Client: The target is an antibiotic biosynthesis monooxygenase family protein from Pseudomonadota.

Target sequence: MDETSPVERQLAAEAAPAVLINLLTLDGADKARFPEAWTGDARFMRRQPGIIPTQLHRAIGESPTCLNHALWESTGTFRAAFTHPEFTARLSAYPSTAVASLHLFQQVAANGICAG

Starting binder: SINYGAMDEEDLEKLKRLYRRYARGAKRIRDAGLERTPDGRREYNYLRMMKLITFLRIVDLKAALAQKERERN

Predicted complex (target, then binder):
Amino acid sequence: MDETSPVERQLAAEAAPAVLINLLTLDGADKARFPEAWTGDARFMRRQPGIIPTQLHRAIGESPTCLNHALWESTGTFRAAFTHPEFTARLSAYPSTAVASLHLFQQVAANGICAG
Amino acid sequence: SINYGAMDEEDLEKLKRLYRRYARGAKRIRDAGLERTPDGRREYNYLRMMKLITFLRIVDLKAALAQKERERN
């Protein structure tokens, strides 16, 4: 392991709670299959310990972009779900051309504006 | 769930080899520009994701091995 990406460092870190944002750019070749394949992954993830239910969003207009938003009790609960053998089996069964930009965030409190 | 407590240093070396294979595979596709085709993009995405997942499994296994060493002391 000579190099690690920013996402690798985030996923290995300890934080609670954790907000998952996944921005997906769709390719026309997979456009018809994307909702079905994503739904299967989402059903798996919704059963995992520590998730607060996910929501898929479509970009307004012609943009080929979708947004997945989920709250996890911790980076650890997301990591356990993400590395689960059932999830990795799904990756090999449902290959996708969607480009995923996955990132983890922590909520921030600002007095009088947001509770965090 | 993965039972890291049942694994050992040999398993760690196997995961490290898998990580490197996924990383090299993804790099070959990118360097050749093949990810611009649907089939190449699918394989590239899969290899990148498996690289990431394997890295996380390595992190968890290292933690489990370190915990076992502490418990022996």
């Amino acid at each position: 392991m000579d190099e690690t990406s920013p996402v690798e460092r985030q996923l290995a870190a300890e934080a609670a709670p954790a907000v998952l944002i996944n921005l997906l750019t769709l390719d026309g070749a997979d456009k018809a299959r994307f909702p079905e394949a994503w739904t299967g992954d989402a059903r798996f993830m919704r059963r995992q310990p520590g998730i607060i239910p996910t929501q898929l969003h479509r970009a307004i207009g012609e943009s080929p972009t979708c947004l997945n938003h989920a709250l996890w009790e911790s980076t650890g609960t997301f990591r356990a779900a993400f590395t689960h053998p059932e999830f990795t089996a799904r990756l090999s069964a449902y290959p996708s051309t969607a480009v995923a930009s996955l990132h983890l965030f922590q909520q921030v409190a600002a007095n009088g504006i947001c509770a965090g | 769930s993965i039972n890291y407590g049942a694994m050992d240093e040999e398993d760690l070396e196997k995961l490290k080899r898998l990580y490197r294979r996924y990383a090299r595979g993804a790099k070959r596709i990118r360097d050749a520009g093949l990810e611009r085709t649907p089939d190449g993009r699918r394989e590239y995405n899969y290899l990148r994701m498996m690289k990431l997942i394997t890295f996380l499994r390595i992190v968890d296994l290292k933690a489990a091995l370190a915990q076992k060493e502490r418990e022996r002391n």

Consultant: Every structure and binding effect here is a computed best guess, not a measurement.

Client: What happens with Arg41 to Lys and Ile53 to Val in the binder's second helix?

Consultant: Predicted affinity holds steady, so the start remains the working design. Valine keeps isoleucine's contacts with target Phe82, Thr83 and Thr88. Lys41 adds a salt bridge to target Asp27, perhaps offset as binder Arg42 loses one and Met49 loses its packing.

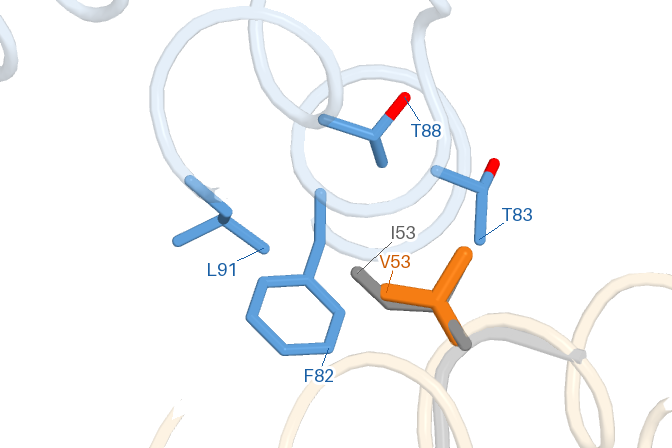
Ile53 to Val beside Phe82, Thr83 and Thr88, with the old side chain gray, the new orange and target residues blue. Dashes in these pictures mark polar contacts in a single prediction; a bond that most other predictions lack is treated as absent in the text.

Client: And Ile53 to Lys with Arg57 to Asn?

Consultant: The predicted loss is large, with no reliable bound arrangement. Lysine brings charge to a hydrophobic contact, while asparagine may be too short for arginine's hydrogen bonds to target Thr83 and Thr88. Either could be responsible.

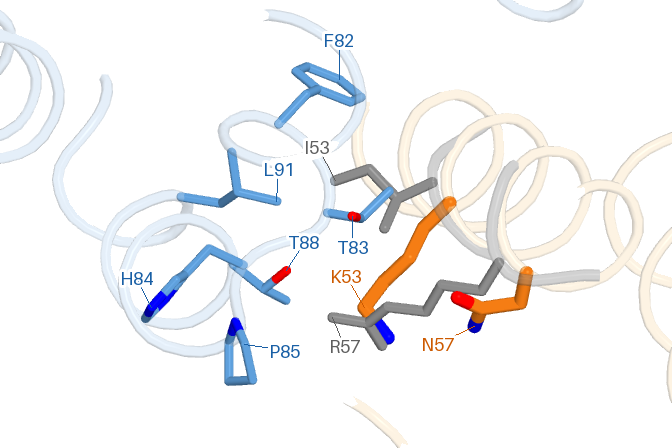
Ile53 to Lys and Arg57 to Asn near target Phe82, Thr83 and Thr88.

Client: What about Asn45 to Ile, on that same helix?

Consultant: Predicted affinity falls sharply, and the binder's placement becomes uncertain. Asparagine hydrogen-bonds to the backbone of target loop residues Ser96 and Ala98. Isoleucine's side chain cannot, which probably leaves those polar groups unsatisfied.

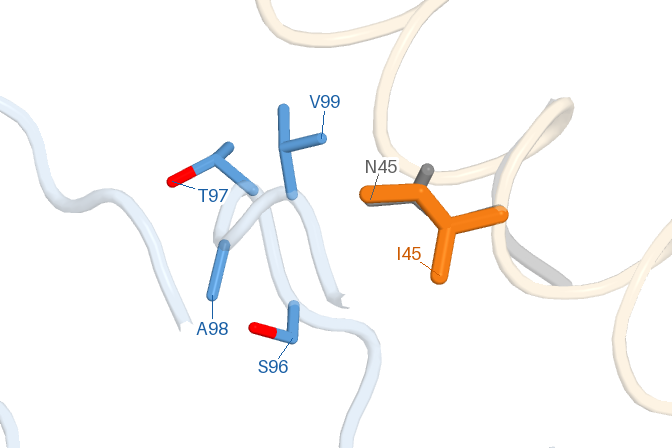
Asn45 to Ile beside target Ser96 and Ala98.

Client: Tyr19 to Phe, in the first helix?

Consultant: The predicted effect is neutral. Tyrosine rests against target Met1, whereas phenylalanine has no consistent partner, suggesting that contact contributes little.

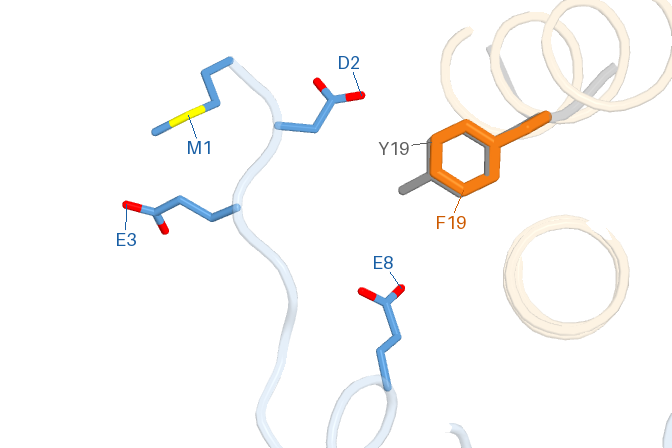
Tyr19 to Phe near target Met1 and Glu8.

Client: How does Leu52 to Ile fare, in the second helix?

Consultant: Predicted binding hardly moves. Isoleucine keeps contact with target Glu8 but loses Leu11 and Phe82. A new salt bridge from binder Lys51 to that glutamate may compensate.

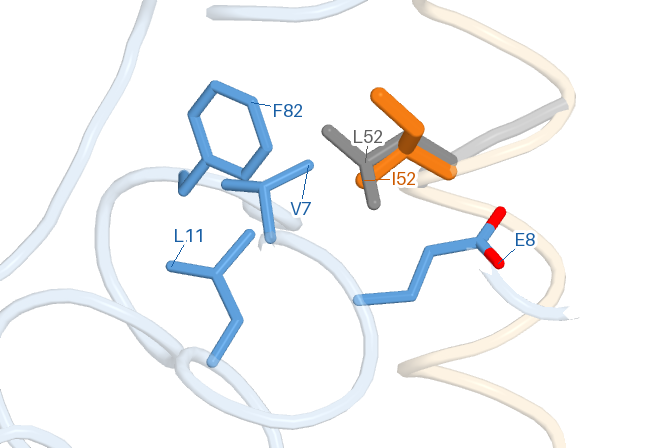
Leu52 to Ile among target Glu8, Leu11 and Phe82.

Client: Suppose Tyr19 to Phe comes with Arg41 to Asn and Arg42 to Met?

Consultant: That is predicted to impair binding severely, leaving no trustworthy complex. Both arginines lie against the target loop around Thr97, and Arg42 pairs with target Asp30. Since Phe19 alone is tolerated, suspicion falls on losing them.

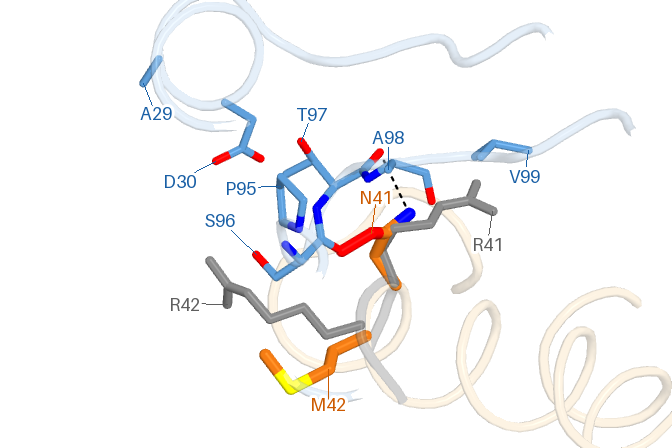
Arg41 to Asn and Arg42 to Met near target Asp30 and Thr97.

Client: Pro38 to Ala, Asn45 to Asp and Met49 to Leu?

Consultant: Together they bring a large predicted loss. Leu49 preserves packing against target Phe82 and Leu91, but Ala38 loses target Ala29, and Asp45 forfeits the loop hydrogen bonds. Aspartate cannot donate to backbone carbonyls, a plausible cause that this combination doesn't isolate.

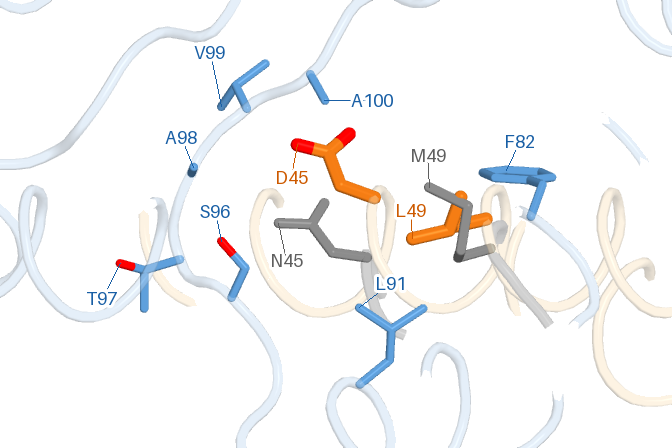
Met49 to Leu and Asn45 to Asp near target Phe82, Leu91 and Ser96.

Client: What does Tyr46 to Arg do?

Consultant: Predicted affinity falls. The tyrosine ring lies against Leu91 and Ser92 on a target helix, which arginine only grazes. A flexible, charged chain probably covers that surface less well.

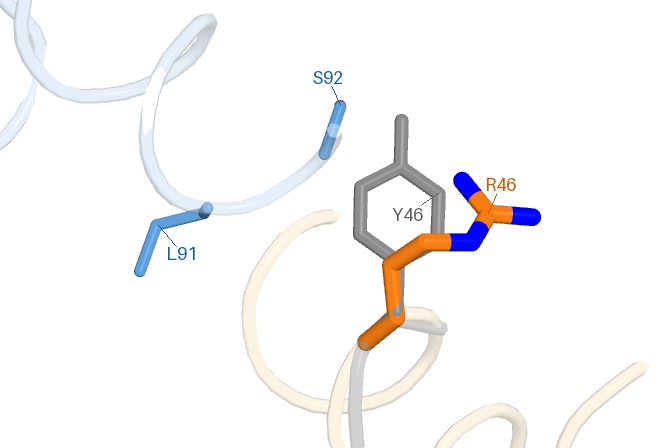
Tyr46 to Arg beside target Leu91 and Ser92.

Client: And Leu18 to Glu with Lys51 to His, one in each helix?

Consultant: The predicted effect is positive, making this the working design. Neither position touches the target consistently before or after, and binder Pro38 loses its contact with target Ala29, so the contacts don't explain the gain.

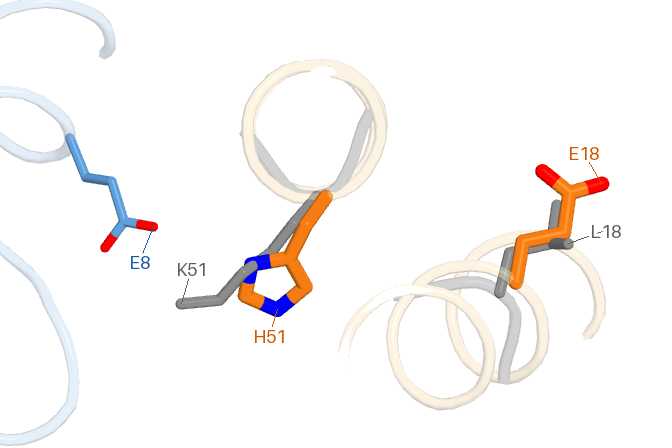
Lys51 to His and Leu18 to Glu, shown with target Glu8.

Client: From there, Tyr46 to Arg with Arg57 to Lys?

Consultant: The pair is predicted to impair binding. Arg46 loses the ring's packing, and Lys57 still touches target Thr83 but drops the hydrogen bonds to it and Thr88. Keeping the positive charge apparently doesn't preserve those bonds.

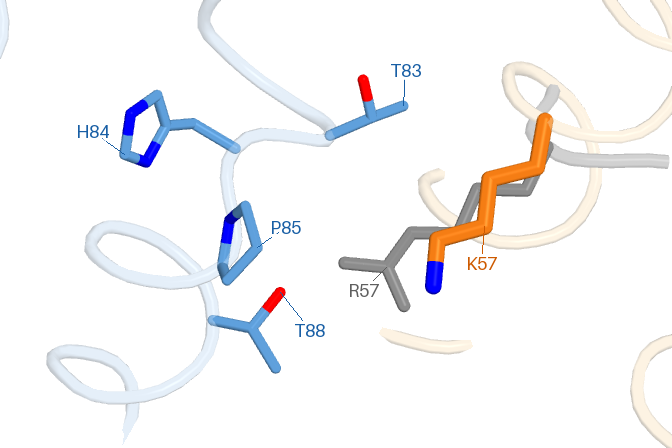
Arg57 to Lys near target Thr83 and Thr88.

Client: What about Tyr46 to Arg alone on this working design?

Consultant: Again there is a predicted loss, with arginine just brushing target Leu91 and Ser92. This substitution therefore appears costly even with Arg57 intact.

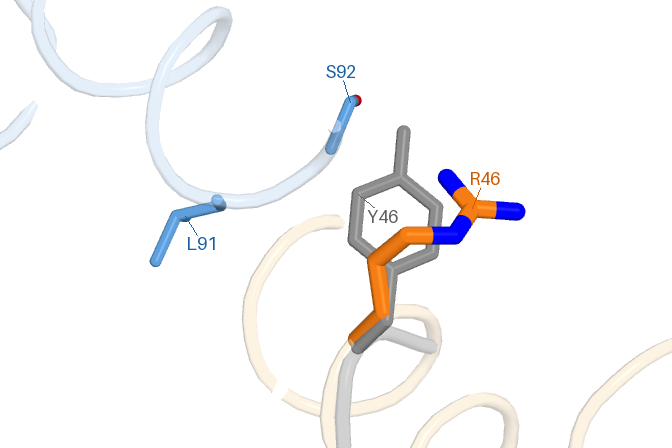
Tyr46 to Arg with target Leu91 and Ser92.

Client: Met50 to Phe, Leu52 to Arg and Asp60 to Gln?

Consultant: Predicted affinity drops steeply. Phe50 adds contact with target Leu91, but binder Tyr46 loses it. Arg52 gives up target Glu8 and Phe82, and Gln60 loses the salt bridge to target Arg79. Charge in a greasy spot and a broken ion pair could both contribute.

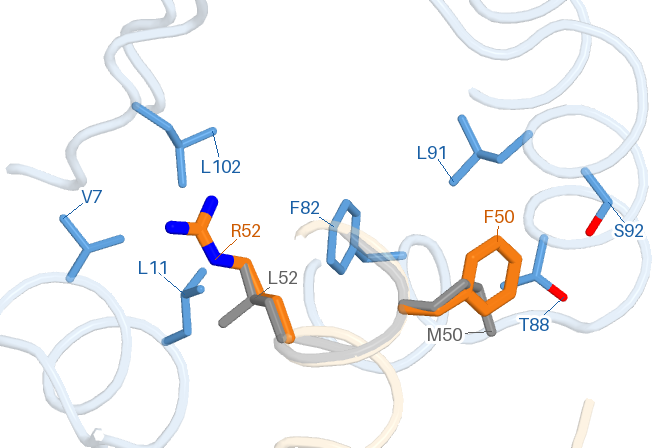
Leu52 to Arg and Met50 to Phe near target Leu11, Phe82, Thr88 and Leu91.

Client: Ala63 to Arg, farther along the second helix?

Consultant: It is predicted to improve binding and joins the working design. Alanine has no regular partner, whereas arginine reaches the backbone of target Ala12 and forms a salt bridge with Glu14. These seem to outweigh repulsion from nearby target Arg79.

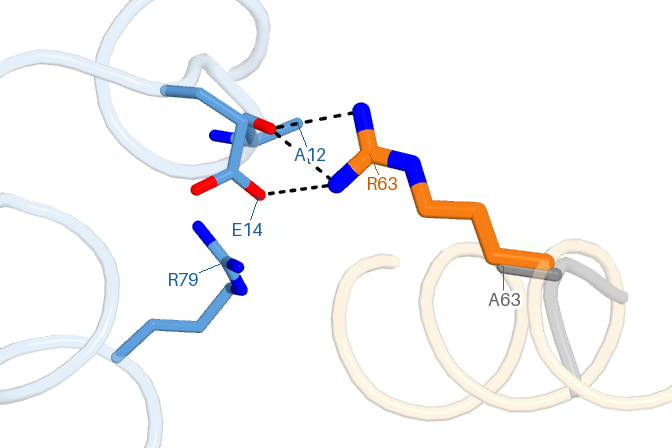
Ala63 to Arg among target Ala12, Glu14 and Arg79.

Client: Ile2 to Leu, in the opening loop, with Ile53 to Gln?

Consultant: The predicted effect is strongly negative. Leu2 loses target Pro85. Gln53 hydrogen-bonds to target Thr88 and the Phe82 backbone, but binder Arg42 and Tyr46 shed contacts. The new bonds may not repay burying a polar group.

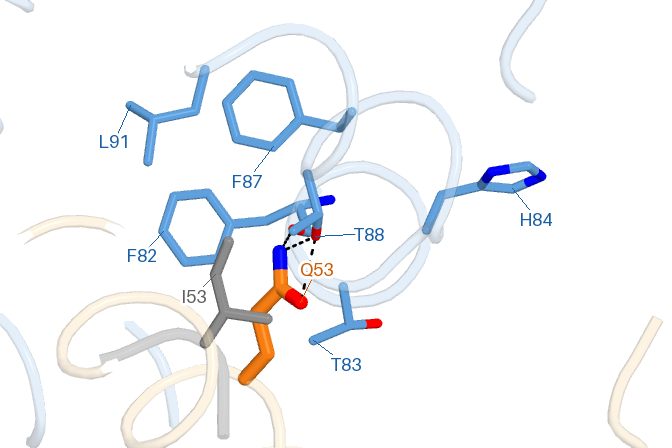
Ile53 to Gln beside target Phe82, Thr83 and Thr88.

Client: Leu56 to Gly, Arg63 to Phe and Ala64 to Thr?

Consultant: Predicted affinity rises, and all three enter the working design. Gly56 gives up most of leucine's packing around target Leu11 and Phe82, Phe63 loses arginine's bonds, and position 64 stays out of contact. However, binder Tyr19 and Tyr46 gain hydrogen bonds to target Glu8 and Ser92, respectively. Less bulk may let the helices settle differently, though no single substitution can be credited.

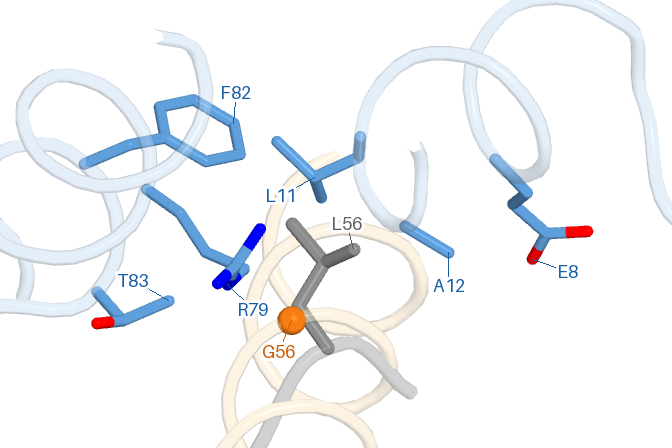
Leu56 to Gly near target Leu11, Arg79, Phe82 and Thr83.

Client: Asn45 to Ser with Leu52 to Ile?

Consultant: Predicted affinity is about level, so neither is kept. Serine retains one of asparagine's backbone partners, target Ala98, while Ile52 keeps target Val7 and Phe82 but loses Glu8 and Leu11. New hydrogen bonds from binder Arg41 to the target backbone at Thr25 and Thr97 may make up the difference.

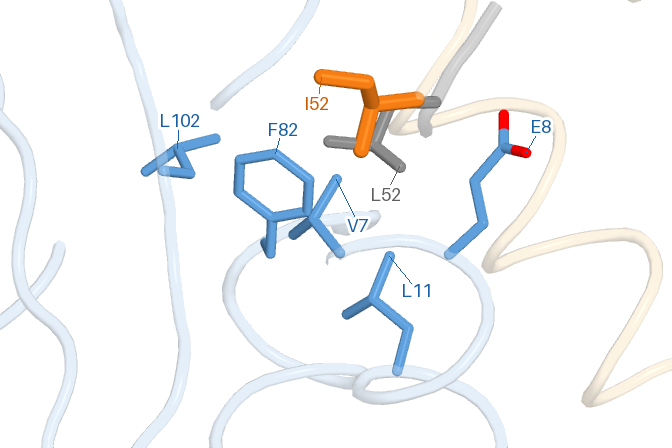
Leu52 to Ile among target Val7, Glu8, Leu11 and Phe82.

Client: Arg41 to Asn with Arg57 to Met?

Consultant: A large predicted loss follows. Asn41 only skims the target loop around Thr97, and Met57 touches target Thr83 without arginine's hydrogen bonds. Binder Asn45 and Tyr46 each lose a hydrogen bond too, suggesting a wider loosening.

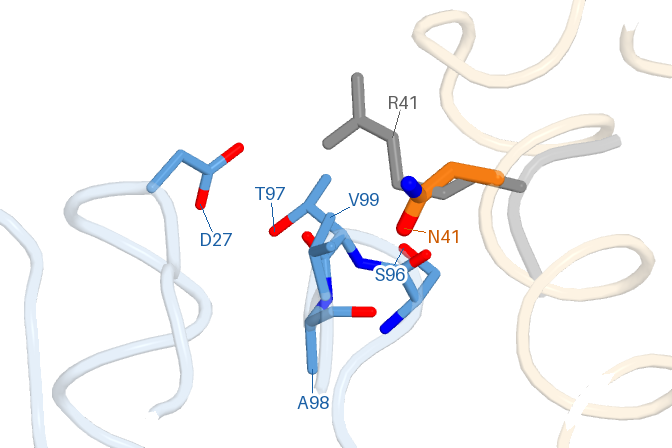
Arg41 to Asn beside target Ser96, Thr97 and Ala98.

Client: Arg42 to Tyr, Met50 to Ser and Ile53 to Gln?

Consultant: These are predicted to impair binding. Tyr42 preserves the loop packing, but Ser50 no longer reaches target Thr88, and Gln53 trades contact with target Thr83 and Phe87 for hydrogen bonds. Reduced hydrophobic coverage is a plausible explanation.

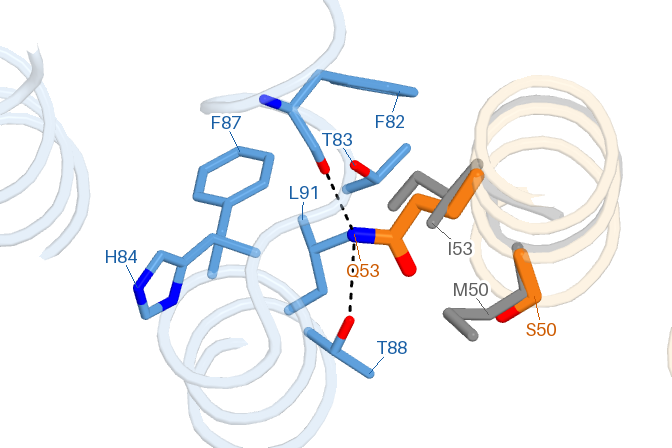
Ile53 to Gln and Met50 to Ser near target Phe82, Phe87 and Thr88.

Client: Which design comes out best overall?

Consultant: The one carrying Leu18 to Glu, Lys51 to His, Leu56 to Gly, Ala63 to Phe and Ala64 to Thr. Its predicted gain over the start is large, and its interface is modelled with confidence.

Final binder: SINYGAMDEEDLEKLKREYRRYARGAKRIRDAGLERTPDGRREYNYLRMMHLITFGRIVDLKFTLAQKERERN

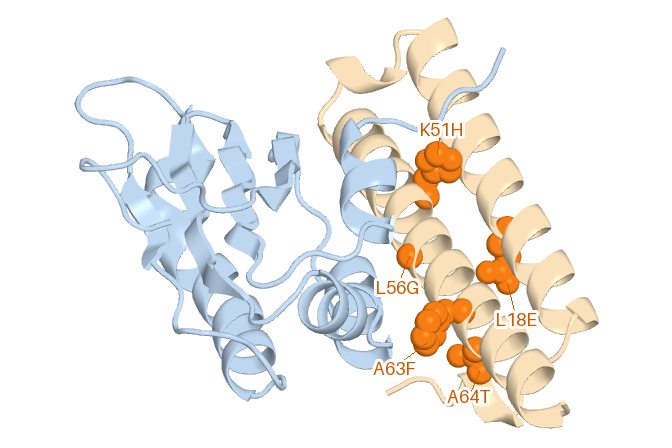
The final complex, with the target pale blue, the binder pale orange and side chains differing from the start as orange spheres.

Client: So what does this target want from a binder?

Consultant: The predictions favor a helix laying hydrophobic Met49, Leu52 and Ile53 against target Phe82 and its neighbors, with Met50 on target Thr88 and aromatic Tyr46 on target Leu91 and Ser92. Val53 and Ile52 appear tolerable.

Around that core, they favor a small hydrogen-bond donor at binder position 45 for the target's Ser96 to Ala98 backbone, with long side chains at 41 and 42. Binder Arg57 bonds to target Thr83 and Thr88, Asp60 pairs with target Arg79, and Tyr19 bonds to target Glu8. Position 56 need not be bulky, at least alongside Phe63 and Thr64.

The clearest things to avoid are Ile45 and Arg46, each predicted to impair binding alone. Charged or polar residues at 52 or 53 and replacements for Arg57 also look unfavorable, though that evidence comes only from combined substitutions.